# Mutating a minibinder against a Bradyrhizobium multiubiquitin domain-containing protein

Target sequence: MTNNDSRGSDHGDHGQQGPGGNEGSGGQGHDDQFTIVVNGRSKKWTKDKISYDELVALSGLPLPEGPNPGFTITYHNGPDHTDGTVVPGQSVKVRNGMIFNVTPTNQS

Starting binder: SPLSEEEYDELTEAMISFYERFEEKYGPEIAEALFEAWMEMGDEDLVEAFRSVLAEYDPELGEEFERYLRARR

Predicted complex (target, then binder):
Amino acid sequence: MTNNDSRGSDHGDHGQQGPGGNEGSGGQGHDDQFTIVVNGRSKKWTKDKISYDELVALSGLPLPEGPNPGFTITYHNGPDHTDGTVVPGQSVKVRNGMIFNVTPTNQS
Amino acid sequence: SPLSEEEYDELTEAMISFYERFEEKYGPEIAEALFEAWMEMGDEDLVEAFRSVLAEYDPELGEEFERYLRARR
Repeated sequence: MTNNDSRGSDHGDHGQQGPGGNEGSGGQGHDDQFTIVVNGRSKKWTKDKISYDELVALSGLPLPEGPNPGFTITYHNGPDHTDGTVVPGQSVKVRNGMIFNVTPTNQS
Repeated sequence: SPLSEEEYDELTEAMISFYERFEEKYGPEIAEALFEAWMEMGDEDLVEAFRSVLAEYDPELGEEFERYLRARR
């Protein structure tokens, strides 16, 4: 068994493929994108992180009425296959197939 | 039983693909109803909740997804 491991794919943090490359794997030749779901709509996302404000923008929802307008953001299938929340001012790491639920909240 | 990260990625890509096929077939309003039902049910196993809800909305697509899941075991 011949090992040629010194040529690892260590060229930074971005989605650079290792030796042996993926050819024709999904997508229309754009392999540096994530597919995520936001409120039942699939979206393409190219950054490694996504913020609360970006998720609200993707949702297209108007600011809710009430004394403390805002949004509750939850996600499934996040980093390490975990579920979680995104609070104002927070960003979370994106992975392919991550599913976000953005709902208006106005509780005091 | 724990799945590897690659296995989880493949599974969720398939799940999203089936969701997109449902949306193409029925349009965004009905797909949004599927999504809402899915989120309400999927508190422990996201993929199983999707399979169950998909099958209620479209038994044919649901059965196809179920066959995909069994083939991966």

Every structure here, and every gain, loss or neutral effect, is computed rather than measured.

## Glu5Leu

Binder Glu5, in helix 1, lies near the similarly charged target Asp80. Does Glu5Leu help or hurt?

Prediction: It hurts, and the start remains the working design. No reliable pose emerges, which the contacts do not explain.

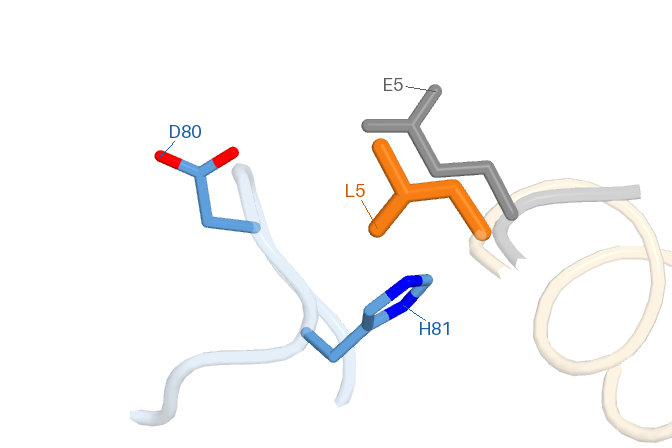
Glu5Leu overlaid on the earlier pose, with the old side chain gray, the new one orange and target Asp80 and His81 blue. Throughout, dashed lines are the polar contacts of just the one model drawn; the text counts only contacts that most of the models share.

## Ile16Glu

Binder Ile16, in helix 1, rests against target Gly97. Does Ile16Glu reduce affinity?

Prediction: Yes, it reduces it, so Ile16 stays. The candidate's placement is uncertain. Glycine leaves its backbone open to close packing, and burying a charge there is probably costly.

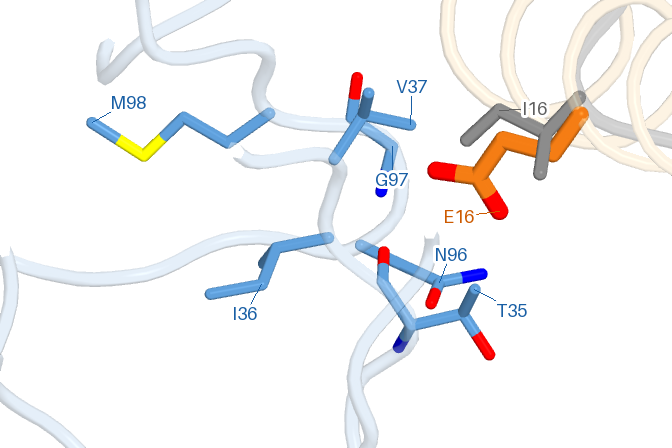
Ile16Glu overlaid on the earlier pose, near target Thr35, Val37 and Gly97.

## Thr12Ile

Binder Thr12, in helix 1, hydrogen-bonds to target Asn77. Would Thr12Ile make binding worse or better?

Prediction: Better, and this becomes the working design. Isoleucine fits against target Asn77 and Gly97, and the wider packing seems to outweigh the lost bond.

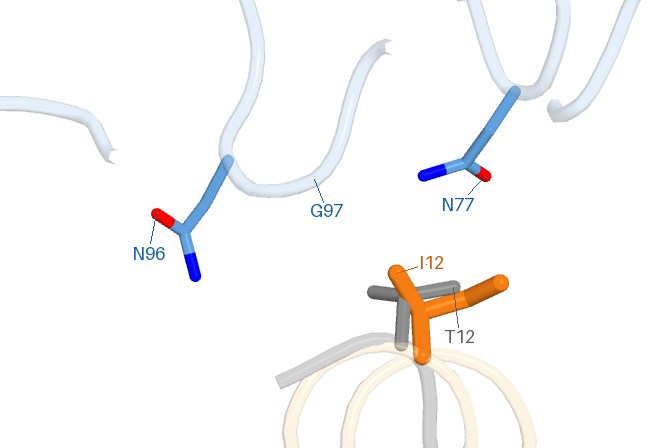
Thr12Ile beside target Asn77, Asn96 and Gly97.

## Glu23Pro

Binder Glu23, in helix 1, grazes target Gly40, Arg41 and Ser42. Does Glu23Pro make the association less stable?

Prediction: Yes, much less stable, so Glu23 stays. No dependable pose is found. Proline lacks the backbone hydrogen used in helical bonding and may distort the helix.

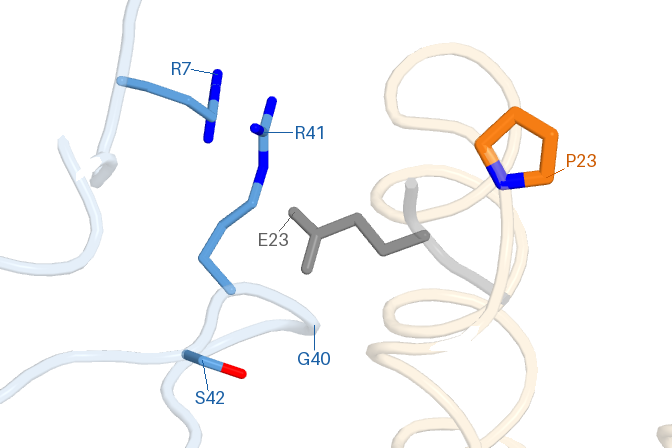
Glu23Pro overlaid on the earlier pose, near target Gly40, Arg41 and Ser42.

## Ile12Arg

Binder Ile12 touches target Asn77 and Gly97. Is Ile12Arg favourable for binding?

Prediction: Neutral, so Ile12 stays. Arginine hydrogen-bonds to target Asn77 and reaches His81, perhaps offsetting lost packing on target Gly97 and repulsion from Arg95.

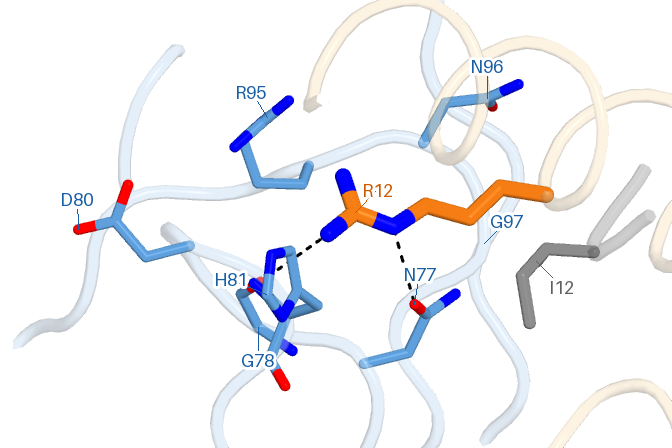
Ile12Arg among target Asn77, His81, Arg95 and Gly97.

## Phe35Leu

Binder Phe35, in helix 2, contacts target Val37, Asn39, Gly40, Ile99 and Asn101. Does Phe35Leu help or hurt?

Prediction: It hurts greatly and is dropped. The binder cannot be placed reliably. Branched leucine may fit this patch less well than a flat ring.

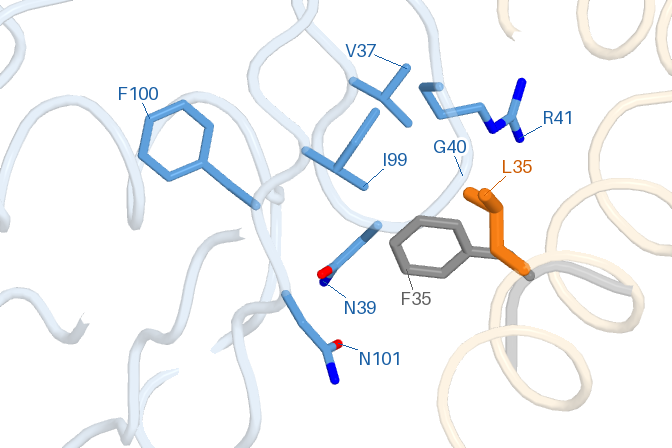
Phe35Leu overlaid on the earlier pose, near target Val37, Gly40 and Ile99.

## Glu5Gln + Glu23Gln + Glu32Gln + Phe35Leu

Binder Glu5 touches target His81, and binder Glu23 skims target Gly40 to Ser42. In helix 2, Glu32 forms a salt bridge with target Arg41, while Phe35 covers the patch around target Gly40. Do these mutations reduce affinity?

Prediction: Yes, sharply, and none is kept. The pose is unresolved. Phe35Leu is damaging alone and could account for this, leaving the glutamines' effects unknown.

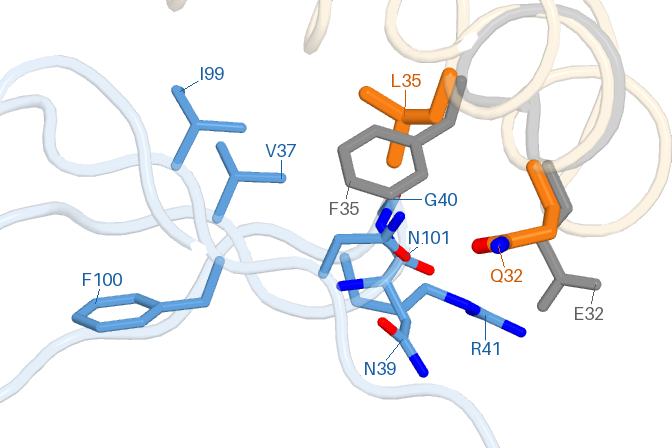
Phe35Leu and Glu32Gln overlaid on the earlier pose, near target Gly40, Arg41 and Ile99.

## Met39Gln

Binder Met39, in helix 2, lies against target His76 and Ile99. Would Met39Gln make binding worse or better?

Prediction: Neither, so Met39 stays. Glutamine only brushes target His76, Ile99 and Asn101, suggesting that close packing here is dispensable.

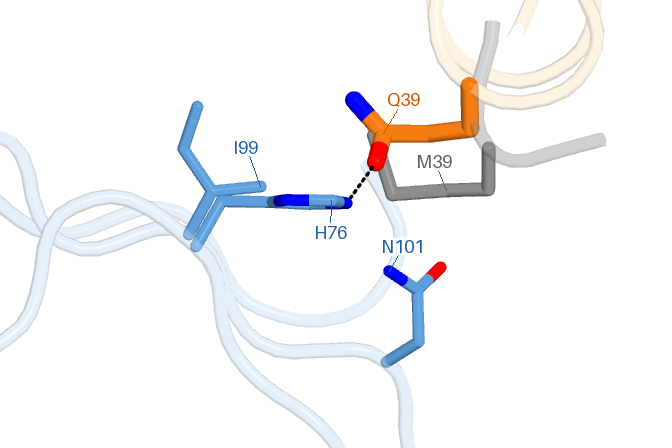
Met39Gln beside target His76, Ile99 and Asn101.

## Ser1Asn + Tyr19Phe + Glu20Leu + Phe35His

Binder Ser1, in a loop, has no lasting contact. In helix 1, Tyr19 touches target Val37 and hydrogen-bonds to the target's Gly40 backbone, while Glu20 meets target Ser42. Binder Phe35 spans the neighbouring patch. Does this set make the association less stable?

Prediction: Yes, far less stable, and it is discarded. No trustworthy pose results, and this candidate cannot single out a cause.

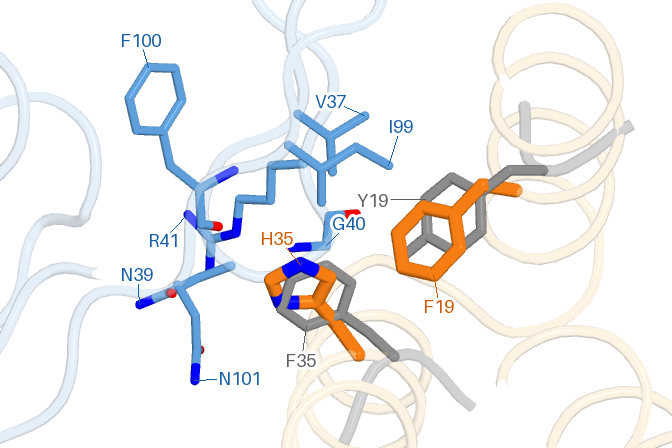
Phe35His and Tyr19Phe near target Val37, Gly40 and Asn101.

## Glu13Lys + Met15His + Glu32Lys + Leu46Phe

In the binder, Glu13 hydrogen-bonds to target Asn96, Met15 grazes target Ile99, Glu32 pairs with target Arg41, and Leu46, in helix 3, touches target His76. Is this combination favourable?

Prediction: No, strongly unfavourable, and it is set aside. Placement is uncertain. Binder Lys32 may repel target Arg41, though any of the four could contribute.

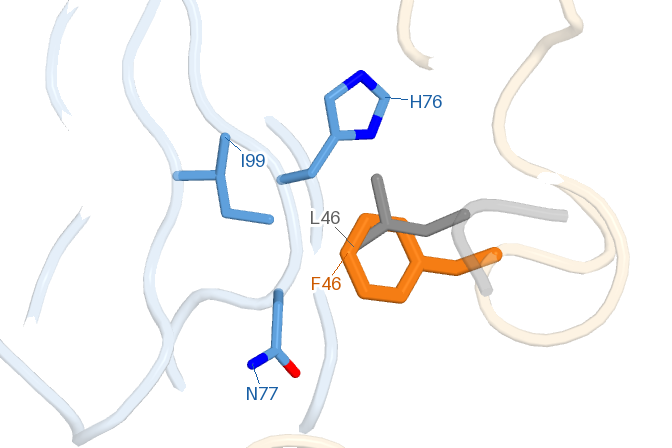
Leu46Phe near target His76, Asn77 and Ile99.

## Phe35His

Binder Phe35 meets the target's nonpolar Val37 and Ile99, as well as Asn39, Gly40 and Asn101. Does Phe35His alone help or hurt?

Prediction: It helps and joins the working design. Histidine stays against target Gly40 and hydrogen-bonds to Asn101; binder Glu20 and Glu32 gain packing with target Thr35 and Arg41, respectively. A polar ring seems to suit this partly polar patch. The earlier loss with Phe35His therefore probably involves its companion mutations.

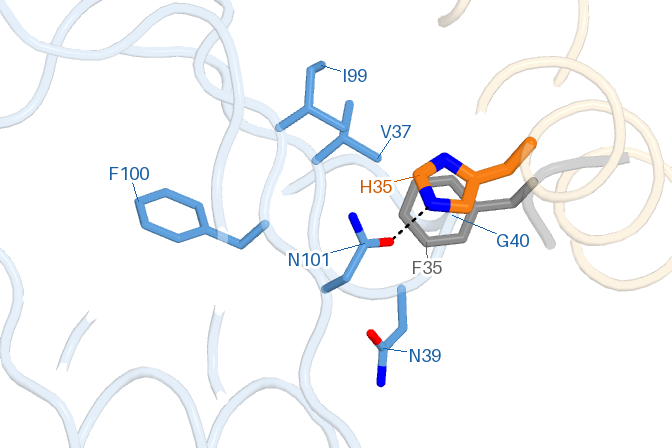
Phe35His beside target Asn39, Gly40 and Asn101.

## Ala31Ser

Binder Ala31, in helix 2, just reaches target Gly40. Does Ala31Ser reduce affinity?

Prediction: No, it raises it, and Ser31 is carried forward. Serine also only grazes target Gly40, and binder Glu20 loses its packing with target Thr35, so the contacts leave the gain unexplained.

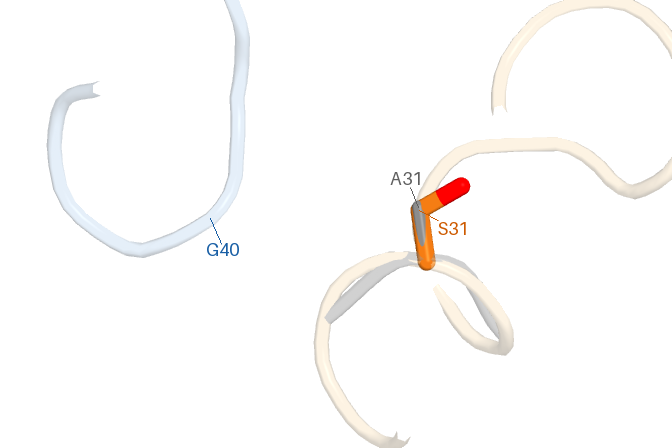
Ala31Ser near target Gly40, with the old binder overlaid on the new pose.

## Tyr68Phe

Binder Tyr68, in helix 4, makes no consistent target contact. Would Tyr68Phe make binding worse or better?

Prediction: Neither, so Tyr68 stays. Phenylalanine is likewise outside the interface, probably why the hydroxyl matters little. Elsewhere, binder Glu5 gains packing with target His81.

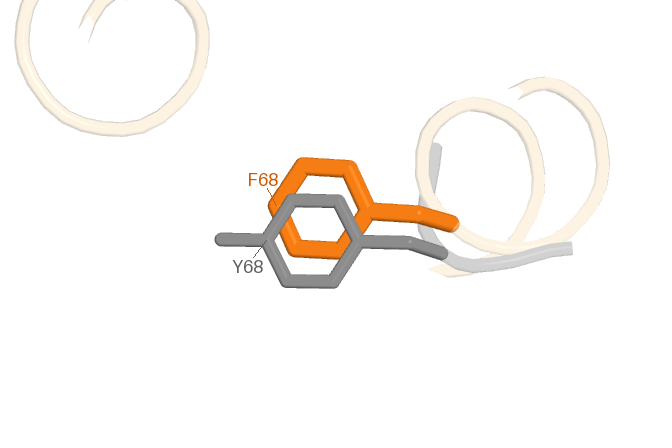
Tyr68Phe, with no target residue close enough to draw.

## Glu23Thr

Binder Glu23 now lies against target Ser42, hydrogen-bonding to its backbone and side chain. Does Glu23Thr make the association less stable?

Prediction: Yes, much less stable, so Glu23 stays. No convincing pose appears. Threonine may be too short to make these bonds, and it generally suits helices less well.

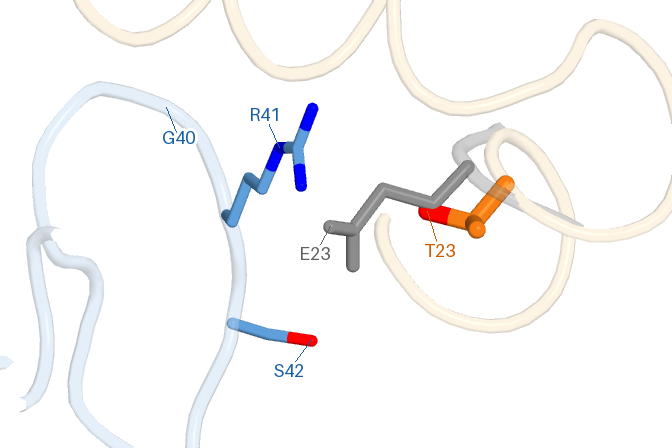
Glu23Thr overlaid on the earlier pose, near target Gly40, Arg41 and Ser42.

## Tyr8Leu + Asp9Asn + His35Ile + Leu46Asn

In helix 1, binder Tyr8 touches target His81 and binder Asp9 forms a salt bridge with target Arg95. Binder His35 meets target Asn39, Gly40 and Asn101, and binder Leu46 meets target His76. Are these mutations favourable?

Prediction: No, highly unfavourable, and none is kept. The pose is unclear. Losing the His35 ring or the salt bridge could matter, but their effects cannot be separated.

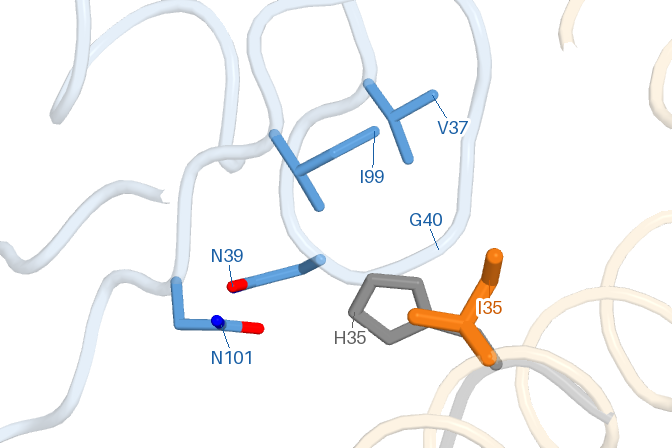
His35Ile overlaid on the earlier pose, near target Asn39, Gly40 and Asn101.

## Glu5Ala

Binder Glu5 now hydrogen-bonds to target His81, close to target Asp80. Does Glu5Ala help or hurt?

Prediction: Neither, so Glu5 stays. Alanine skims target His81 and the pose shifts, bringing binder Glu20 against target Thr35 and binder Leu46 against target Ile99. These contacts may compensate for the lost bond.

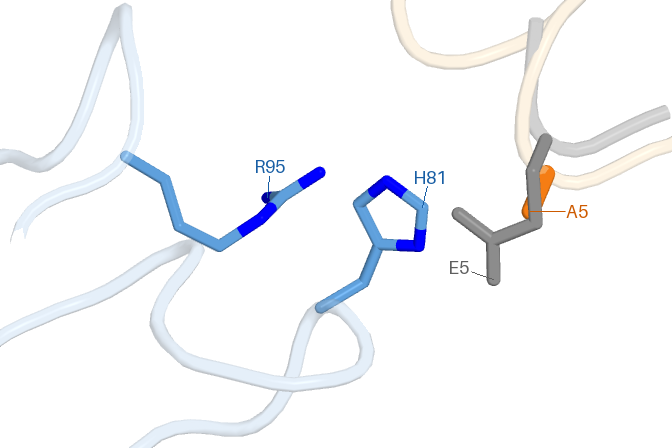
Glu5Ala near target His81 and Arg95.

## Ile12Tyr

Binder Ile12 sits against target Asn77 and Gly97. Does Ile12Tyr reduce affinity?

Prediction: Yes, it reduces it, so Ile12 stays. The binder shifts, keeping this position on target Asn77 but losing its packing with Gly97. The rigid ring may be hard to accommodate.

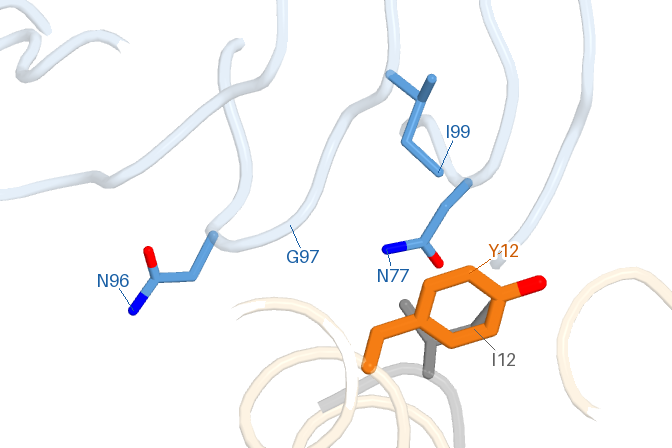
Ile12Tyr near target Asn77, Gly97 and Ile99.

## Ile12Leu

Binder Ile12 still bridges target Asn77 and Gly97. Would Ile12Leu make binding worse or better?

Prediction: Far worse, and it is dropped. The pose moves, and leucine keeps only target Asn77, although binder Leu46 gains target Ile99. Leucine matches isoleucine in size but branches farther out, so shape is the likely cause.

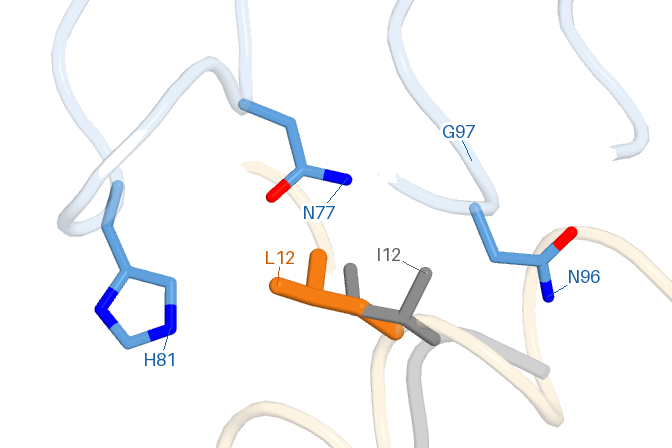
Ile12Leu near target Asn77, His81 and Gly97.

## Tyr8Thr + Glu13Asn + Tyr19Phe + Glu20Thr

Along binder helix 1, Tyr8 touches target His81, Glu13 grazes target Asn96, Tyr19 meets target Val37 and bonds to the target's Gly40 backbone, and Glu20 forms a salt bridge with target Lys44. Does this set make the association less stable?

Prediction: No, it becomes more stable, and all four are kept. In a shifted pose, binder Thr8 retains target His81, Asn13 hydrogen-bonds to target Asn96, Phe19 rests on target Val37 and Gly40, and Thr20 brushes target Thr35 and Ser42. Binder Ser31 now bonds to the target's Gly40 backbone, perhaps replacing tyrosine's hydroxyl. No single mutation can be credited.

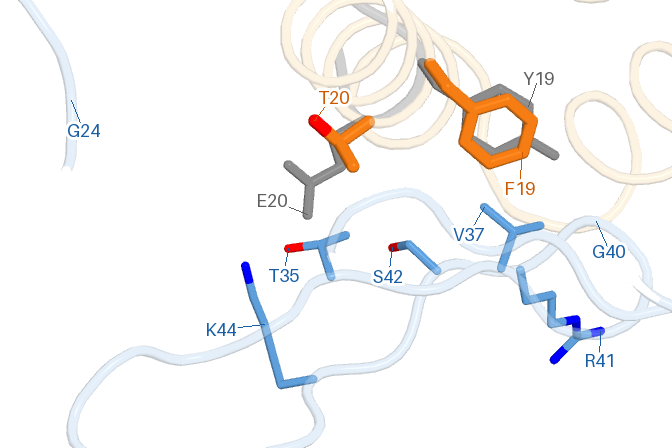
Tyr19Phe and Glu20Thr near target Thr35, Val37, Gly40, Ser42 and Lys44.

## What this target wants from a binder

The best design carries Tyr8Thr + Thr12Ile + Glu13Asn + Tyr19Phe + Glu20Thr + Ala31Ser + Phe35His. It is predicted to bind far better than the start, with a confidently modelled interface.

Its sequence: SPLSEEETDELINAMISFFTRFEEKYGPEISEALHEAWMEMGDEDLVEAFRSVLAEYDPELGEEFERYLRARR

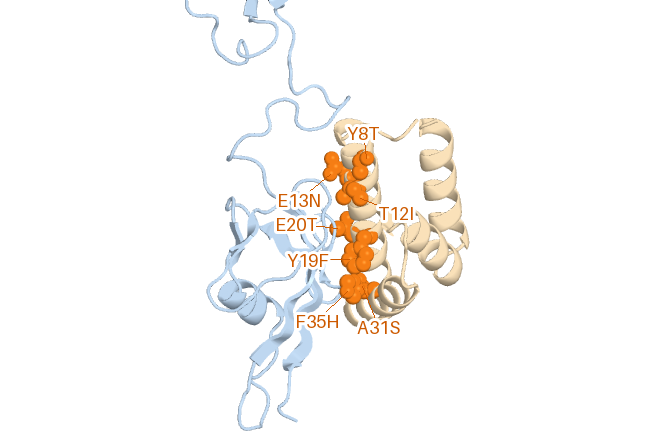
The final complex, with the target pale blue, the binder pale orange and side chains that differ from the start as orange spheres.

In binder helix 1, the predictions favour isoleucine at 12 and 16, both against target Gly97, and glutamate at 23, bonding to target Ser42. In helix 2 they favour serine at 31 and a flat ring at 35, preferably histidine, which bonds to target Asn101.

The best model also places binder Phe19 on target Val37 and binder Trp38 on target Ile99, with salt bridges from binder Asp9 and Glu32 to target Arg95 and Arg41, respectively. None of these positions is tested alone. Binder positions 39 and 68 appear tolerant of the mutations tried.

In the binder, the predictions argue against leucine at 5, 12 or 35, tyrosine at 12, glutamate at 16, and proline or threonine at 23. Overall, they favour close shape matching and well-placed polar groups over simply adding hydrophobic bulk.